# Nanobody variants against a Tardiphaga DUF1488 protein

The target was a DUF1488 domain-containing protein from unclassified Tardiphaga, possibly a single domain of it.

Target sequence: MWKWTIKFDKAFEIPTYRVKANGLIVGTIRKLGTEWSWEVAFPGQTMPDECRGTRPTRDECQEAIRETVQALTKGMSRDEAIGMIVSGIYLT

Starting nanobody (both chains numbered sequentially): QVQLVESGGGLVQVGGSLRLSCVVSGSFFSAGEVGWYRQAPGKRREMVADIDSIGLKDYAGSVKGRFTISRDNAKKTSYLQMNNVKPEDTGVYYCRLDILDEYWGQGTQVTVSS

Predicted complex (target, then binder):
């Protein structure tokens, strides 16, 4: 099972957090006023609307990213999942 | 098929400087987190520094302000610049690449002498 962690990105004015599956950054959380935005994005790929959204809390955004990445990688080996996430190739 | 090779270790005088390199062969270096760890005889391997794929760095308190981690994705290489070294910096230094799996080099010895 992947180990899910979150890391504060101090480079940004608005509070920004990177969500990691082990050492691989797979998503981003930002505070937008009273809500939190979340996004899963793979390089070179136009992601469907289900890969982003908002939630009332940061923890809920982390859960949304985890569920989204798990859904996108369902049935893949670890090597296949790495290839999809890193290479930006998305096969429907 | 990912291989990590550390180099640049050796003997260094207290207060001196040394730069370690970690060359990574194989795919996906740019997406992974790179870390440097060290192990002195009879002690556990401990984190020294890490740098993620977007350049965010973290350091052990004992080396902050003296050591600098960096990476060059084009060369698939990470560097650990060690300045103002102390006797307690003596040990074997290991490079780690973490993606969805964890990969380690075989280590390079650093010995700080008075």
């Amino acid at each position: 099972m992947w180990k899910w962690t979150i890391k504060f990105d101090k480079a940004f004015e608005i509070p920004t957090y990177r969500v990691k599956a082990n050492g691989l950054i797979v998503g981003t959380i930002r505070k937008l006023g009273t809500e939190w935005s979340w996004e899963v994005a793979f390089p070179g790929q136009t992601m469907p609307d289900e890969c982003r959204g908002t939630r009332p809390t940061r923890d809920e955004c982390q859960e949304a990213i985890r569920e989204t990445v798990q859904a996108l990688t369902k049935g893949m080996s670890r090597d296949e999942a790495i290839g999809m996430i890193v290479s930006g190739i998305y096969l429907t | 098929q990912v291989q990590l090779v550390e180099s640049g270790g050796g003997l260094v005088q207290v207060g001196g400087s040394l730069r370690l390199s970690c060359v990574v062969s194989g795919s996906f270096f740019s997406a992974g987190e790179v870390g440097w760890y060290r192990q002195a005889p009879g002690k556990r391997r401990e984190m020294v520094a890490d740098i993620d794929s977007i350049g965010l760095k973290d350091y052990a308190g004992s080396v902050k302000g003296r050591f600098t981690i960096s990476r060059d994705n084009a060369k698939k290489t990470s560097y650990l610049q060690m300045n103002n070294v102390k006797p307690e910096d003596t040990g074997v230094y290991y490079c780690r690449l973490d993606i969805l799996d964890e990969y380690w080099g075989q280590g390079t010895q650093v010995t700080v002498s008075s």

All structures were computed, so every binding effect is a prediction rather than a measurement.

## The three CDR loops

The first variant modeled I99V and L100I in CDR3, which appeared to impair binding. Both changes introduced side chains that branch next to the backbone. Neither the variant nor its parent, the starting nanobody, could be placed reliably on the target, so no contacts explained the difference.

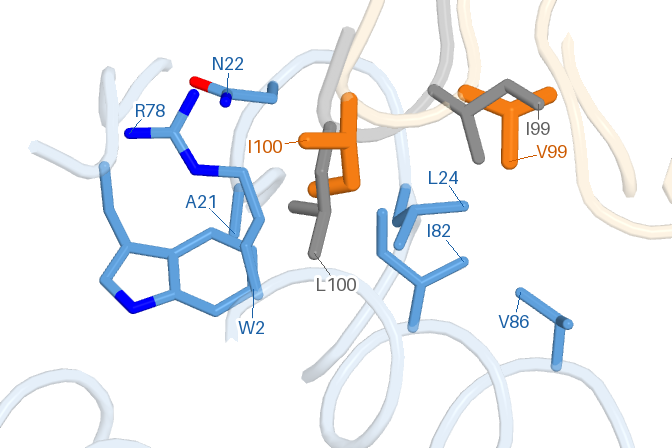
L100I and I99V near target Asn22, Leu24 and Ile82, with old side chains gray, new ones orange and target residues blue. In every panel, a dashed line is a polar contact in that particular model; a bond that most other predictions lack is treated as absent in the text.

Next, F28L in CDR1 and S53Y in CDR2 were examined, and predicted binding was diminished. One loop lost an aromatic ring and the other gained one, but the binding mode remained uncertain.

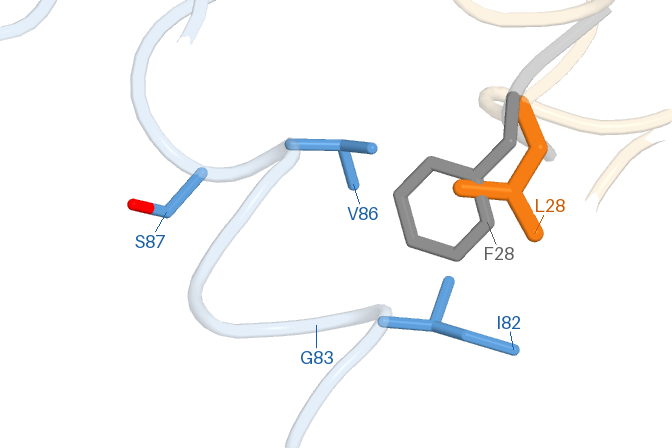
F28L with target Ile82, Gly83 and Val86.

Under S53G alone, the predicted interface became weaker. Glycine loosens a loop's backbone, though without a dependable complex the cause stayed unknown.

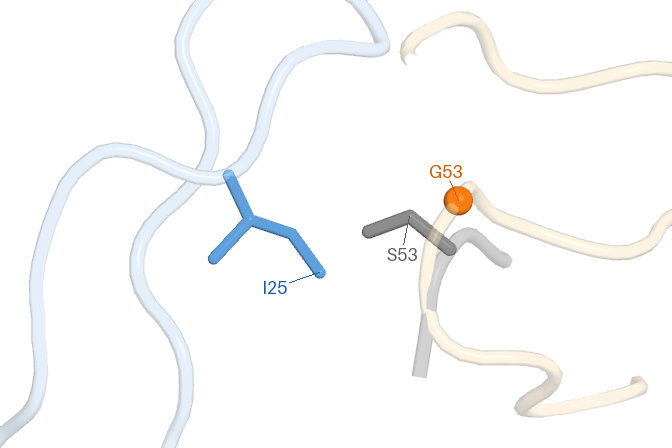
S53G with target Ile25.

Modeling G32N in CDR1 with D52G in CDR2 appeared to impair binding. The pair added an amide and removed a negative charge, and again gave no trustworthy placement to interpret.

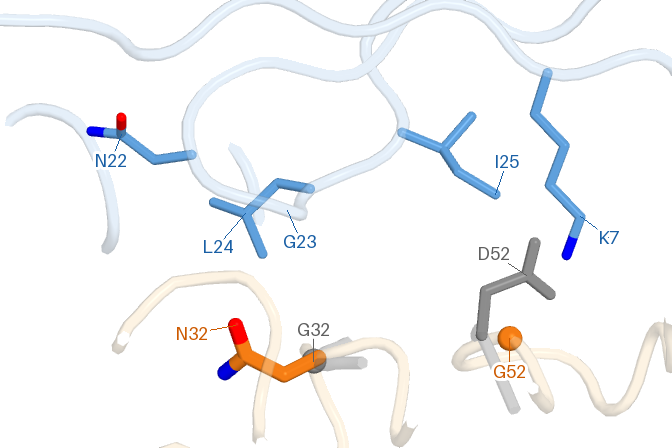
G32N and D52G with target Lys7, Asn22, Gly23 and Ile25.

When F28Y in CDR1 and D98A in CDR3 were examined, predicted binding was greatly enhanced. The nanobody now took a defined position, with its Tyr28 against the target's helical Ile82 and Val86 and its Ala98 grazing target Asn22, Gly23 and Leu24. An aromatic ring suits that hydrophobic helix face, and losing Asp98 may have avoided burying a charge, but neither change was tested alone. This variant became the parent.

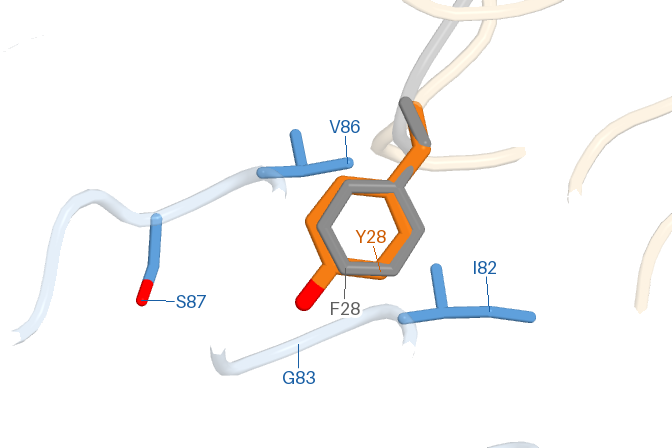
F28Y with target Ile82, Gly83 and Val86.

## The target's strands and the Asn22 loop

Under D52E in CDR2, the predicted interface became weaker. The binder's Asp52 had rested against target Lys20 and formed a salt bridge with it, while the longer glutamate also reached Lys7 and Arg18. However, binder Leu56 lost contact with target Lys7 and Asp9, and binder Asp58 lost its bridge to Lys7. These losses probably outweighed the new charge pairs and a contact between binder Tyr28 and target Gly83.

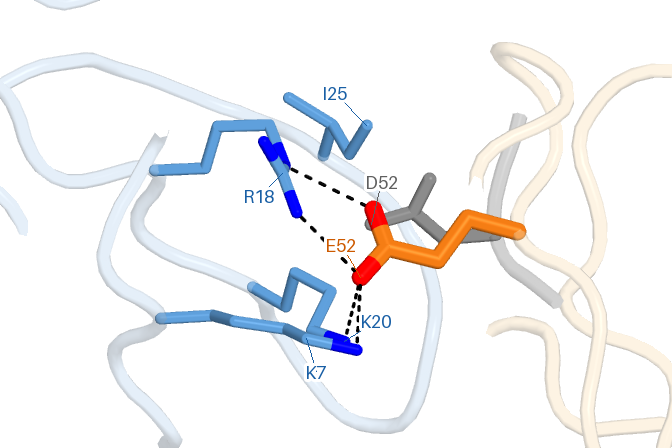
D52E with target Lys7, Arg18 and Lys20.

The next variant modeled D52G with L100N, which appeared to impair binding severely. It had no reliable placement. The changes removed both the salt bridge to target Lys20 and a leucine that had lain against target Trp2, Ala21, Leu24, Ala81 and Ile82. Either could have been responsible.

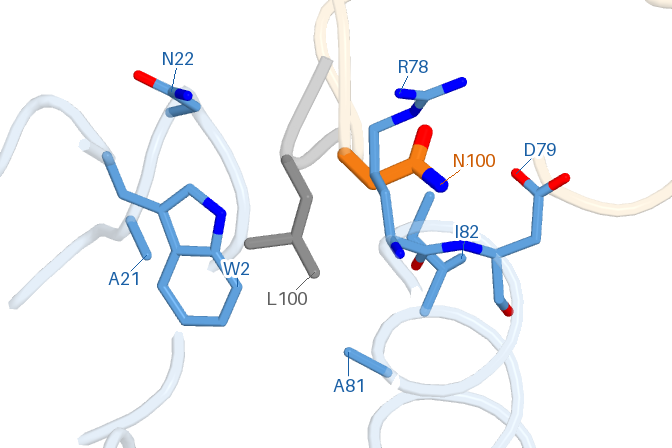
L100N laid onto the earlier design's pose, with target Trp2, Asn22 and Ile82.

I54E was examined in CDR2, and it diminished predicted binding. Isoleucine had covered target Arg18 and Ile25, whereas glutamate kept only Ile25 and made no salt bridge with the arginine. Target Lys7 also switched partners from binder Asp58 to Asp50. The site seemed to favor nonpolar contact despite the nearby positive charge.

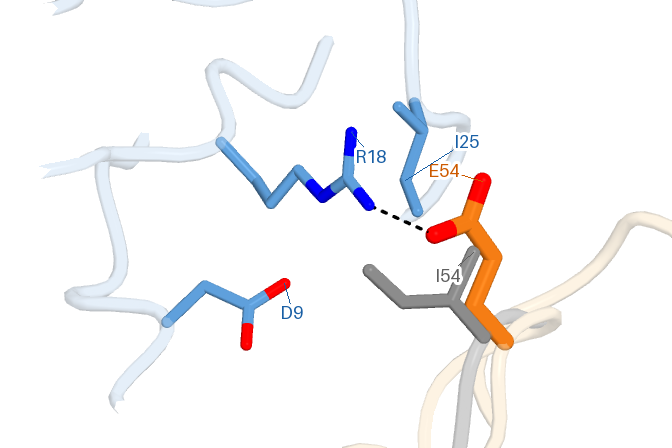
I54E with target Arg18 and Ile25.

Under L100G in CDR3, the predicted interface became stronger. Glycine gave up the leucine's hydrophobic contacts, and binder Tyr28, Ala31 and Ile99 lost contacts with the target helix. It kept the backbone-to-backbone hydrogen bond with target Asn22 and traded another bond to Asn22 for one to Arg78, while binder Asp52 gained contact with target Ile25. Glycine's flexibility may have let the backbone settle more comfortably, even though binder Asp101 now lay near target Asp79. The change was carried forward.

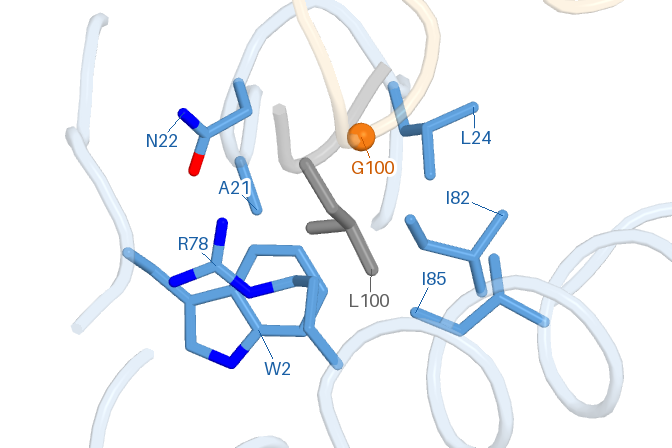
L100G with target Trp2, Asn22, Arg78 and Ile82.

Modeling S53M, L56T and G100M together appeared to impair binding greatly. No dependable complex remained. Methionines replaced binder Ser53, which had just brushed target Ile25, and Gly100, whose backbone had bonded to target Asn22 and Arg78. Threonine replaced the leucine lying on target Lys7 and Asp9. Crowding was plausible, but the effects could not be separated.

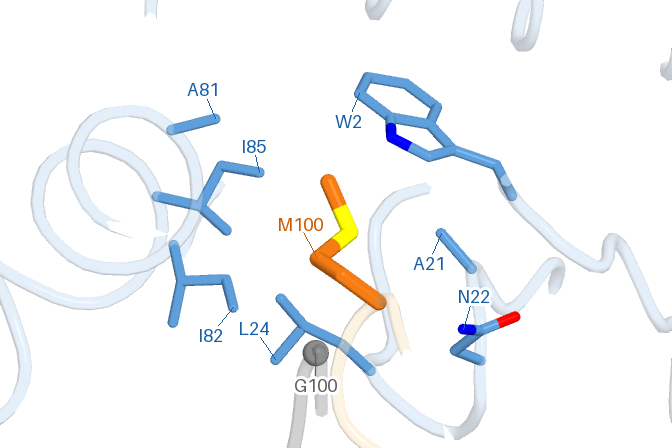
G100M with target Trp2, Asn22, Leu24 and Ile82.

When L56W and I99V were examined, predicted binding was diminished. Tryptophan kept the leucine's contacts with target Lys7 and Asp9 and added Phe8, while valine, like isoleucine, touched target Leu24. Binder Tyr28 and Ala31 regained helix contacts and Gly100 gained a bond to target Asn22, but binder Glu33 left target Gly23 and binder Asp52 left target Ile25. This mixed exchange did not clearly explain the result.

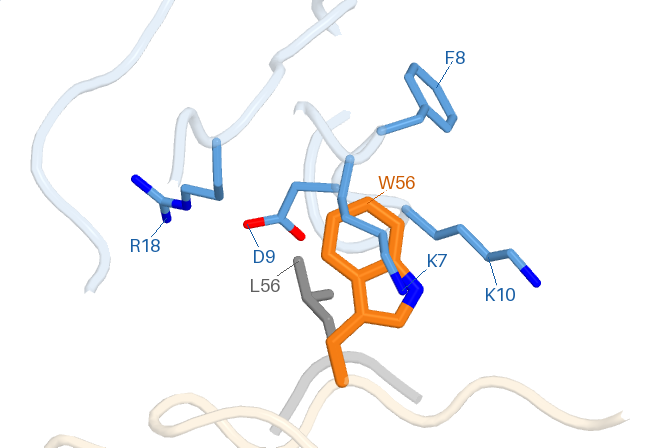
L56W with target Lys7, Phe8 and Asp9.

## CDR3 beside the target helix

Under D101Q, the predicted interface became stronger. The binder's aspartate had sat close to target Asp79, pairing like charges. Glutamine instead hydrogen-bonded to Asp79 and leaned on target Ile82, so a likely repulsion became a favorable contact. This variant became the parent.

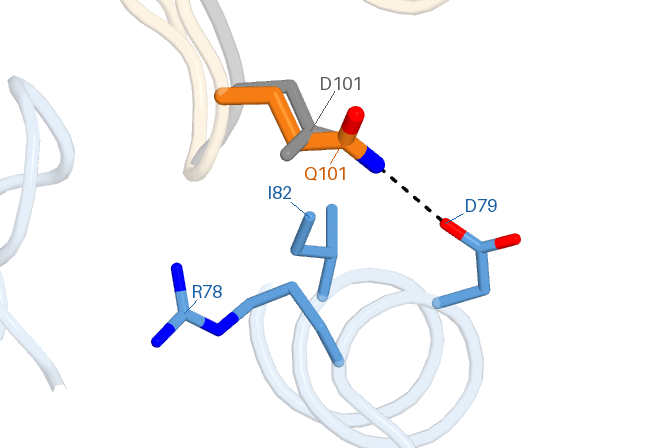
D101Q with target Arg78, Asp79 and Ile82.

The following variant modeled I99D, which appeared to enhance binding. Isoleucine had rested on target Leu24, whereas aspartate only skimmed Asn22, Leu24 and Ile82. Binder Tyr28 regained contact with target Ile82, which may have helped, but the aspartate's own contacts offered little explanation. The change was kept.

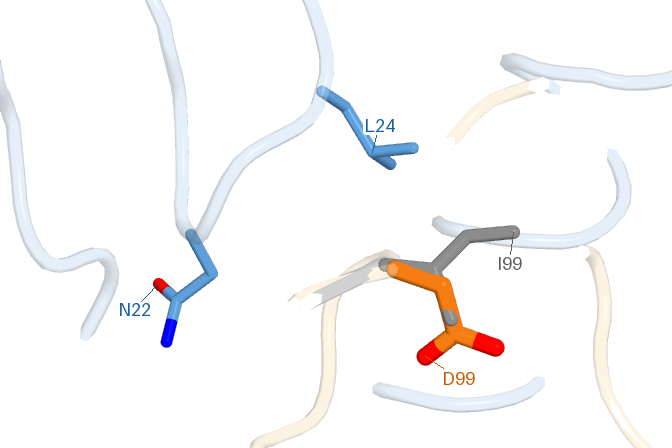
I99D with target Asn22 and Leu24.

## Loop contacts along the helix and strands

S30K, S53A and I54L were examined together, and predicted binding was essentially unaffected. Binder Lys30 kept the serine's backbone hydrogen bond to target Tyr90, lay along Ile89 and Tyr90, and bonded to the Ile89 backbone. Binder Ala53 and Leu54 reproduced their predecessors' contacts. Binder Phe29 gained a backbone bond to target Tyr90, and at target Lys7 a salt bridge from binder Glu33 appeared as the backbone bond from binder Lys57 disappeared. Gains and losses may have canceled, and the parent was retained.

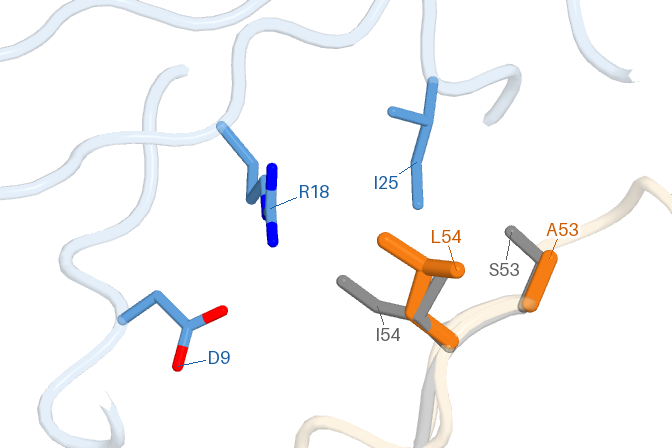
I54L and S53A with target Arg18 and Ile25.

Under L56K, the predicted interface became much weaker. The new lysine formed a salt bridge with target Asp9 but lost the leucine's contact with target Lys7, and binder Lys57 lost its backbone bond to that residue. A positive charge beside Lys7 may have pushed CDR2 off the strand, a cost that an exposed salt bridge would hardly repay.

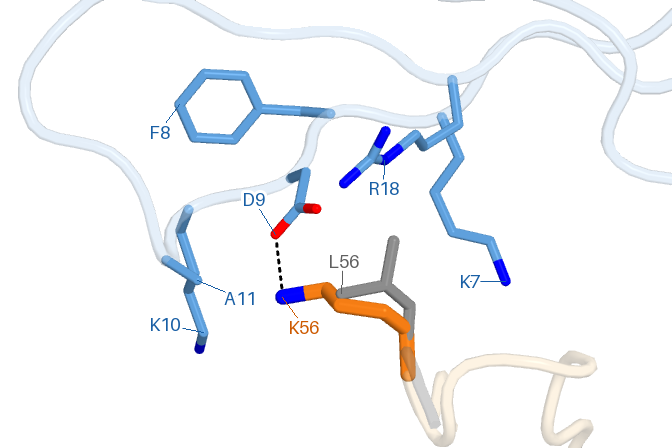
L56K with target Lys7, Phe8 and Asp9.

Modeling G100D with Q101L appeared to impair binding severely. The nanobody could no longer be positioned with confidence. Aspartate added bulk and charge where the binder's backbone had met target Asn22 and Arg78, and leucine could not replace glutamine's hydrogen bond to target Asp79. Both may have contributed.

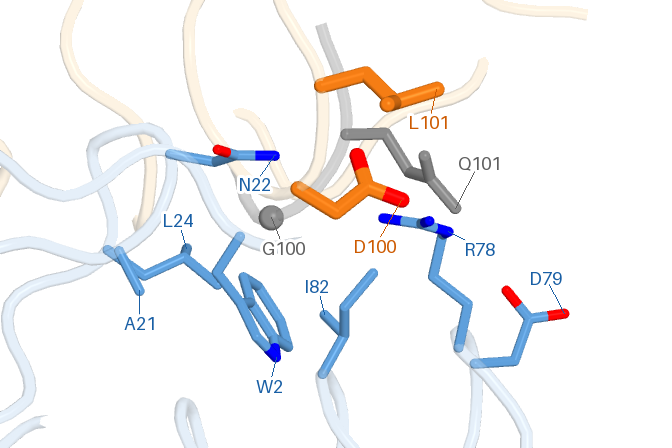
G100D and Q101L with target Asn22, Arg78, Asp79 and Ile82.

When S30K, A31M and S53A were examined, predicted binding was enhanced. Binder Ala31 had made only glancing contacts, whereas methionine nestled against target Pro43, Val86, Ile89 and Tyr90. Binder Lys30 kept the backbone bond to Tyr90 and added contact with it, and Ala53 still just brushed target Ile25. Since S30K and S53A had brought no net gain alongside I54L, methionine filling this hydrophobic patch was the likeliest cause, though it was never isolated. All three changes were carried forward.

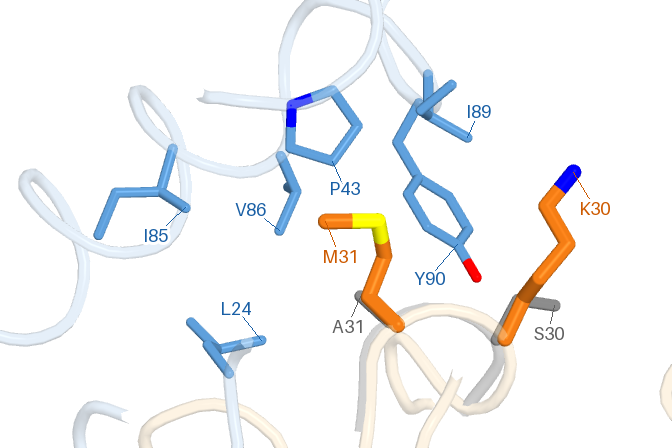
A31M and S30K with target Pro43, Val86, Ile89 and Tyr90.

Under A53L, the predicted interface became much weaker. Alanine had made only faint contact with target Ile25, and leucine left no credible binding mode. Together with the variants carrying tyrosine or methionine here, this suggested that large side chains fit poorly, either against the target or within CDR2.

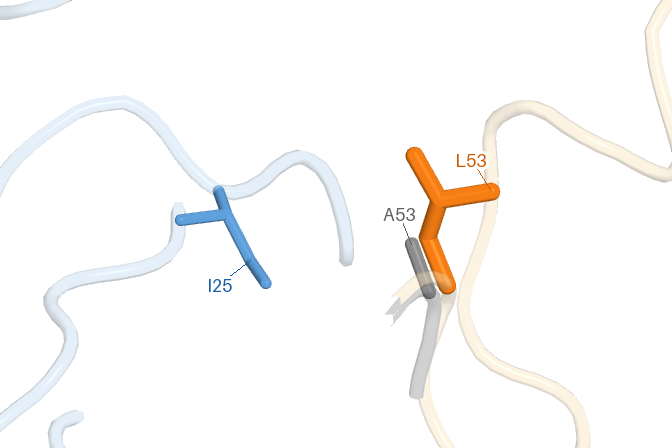
A53L with target Ile25.

Modeling G100Q appeared to impair binding greatly. The complex became too uncertain to show whether the backbone bonds to target Asn22 and Arg78 survived. Leucine had been accommodated here earlier, so size alone was an incomplete explanation. Lost flexibility or a polar group among hydrophobic neighbors may have mattered.

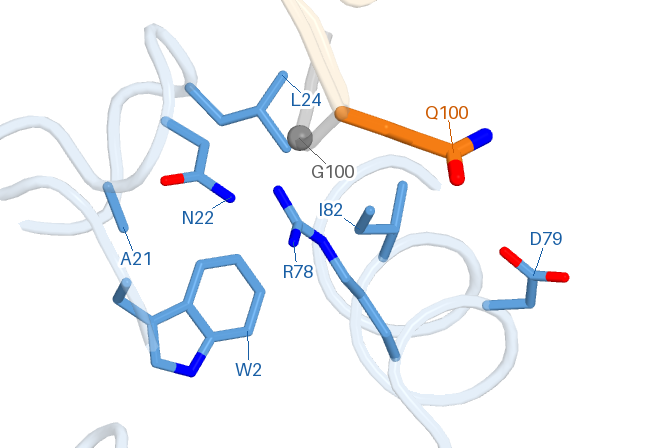
G100Q with target Trp2, Asn22, Arg78 and Ile82.

## The overall interface

The best design carried F28Y, S30K, A31M, S53A, D98A, I99D, L100G and D101Q. It had a confidently modeled interface and was predicted to bind far better than the starting nanobody.

Final sequence: QVQLVESGGGLVQVGGSLRLSCVVSGSYFKMGEVGWYRQAPGKRREMVADIDAIGLKDYAGSVKGRFTISRDNAKKTSYLQMNNVKPEDTGVYYCRLADGQEYWGQGTQVTVSS

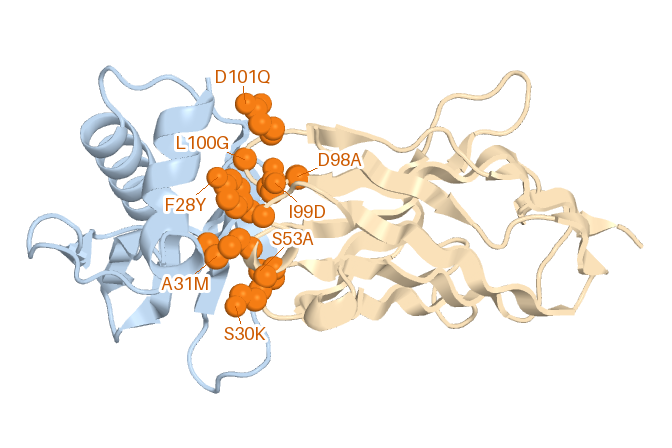
The final complex, with the target pale blue, the binder pale orange and side chains that differ from the start as orange spheres.

On the target's helix, the predictions favored hydrophobic coverage from CDR1: Tyr28 over target Ile82, Val86 and Tyr90, and Met31 in the patch around target Pro43 and Ile89. Binder Lys30 added a backbone bond to target Tyr90. In CDR3, they favored glycine at 100, bonding through its backbone to target Asn22 and Arg78, and a neutral hydrogen-bond donor at 101 facing target Asp79. Ala98 and Asp99 belonged to the favored loop despite making little contact.

On the strands, the models favored acidic partners for the target's lysines, with binder Glu33 and Asp52 at Lys20 and binder Asp58 at Lys7, which also bonded to the backbone of binder Lys57. Positions 54 and 56 suited medium-sized aliphatic side chains, and position 53 suited serine or alanine.

The predictions argued against bulk at 53, charge at 54 or 56, a longer acid at 52, replacing Gly100, and an acid facing target Asp79. Extra salt bridges did not pay when the backbone bonds or nonpolar contacts around them were lost.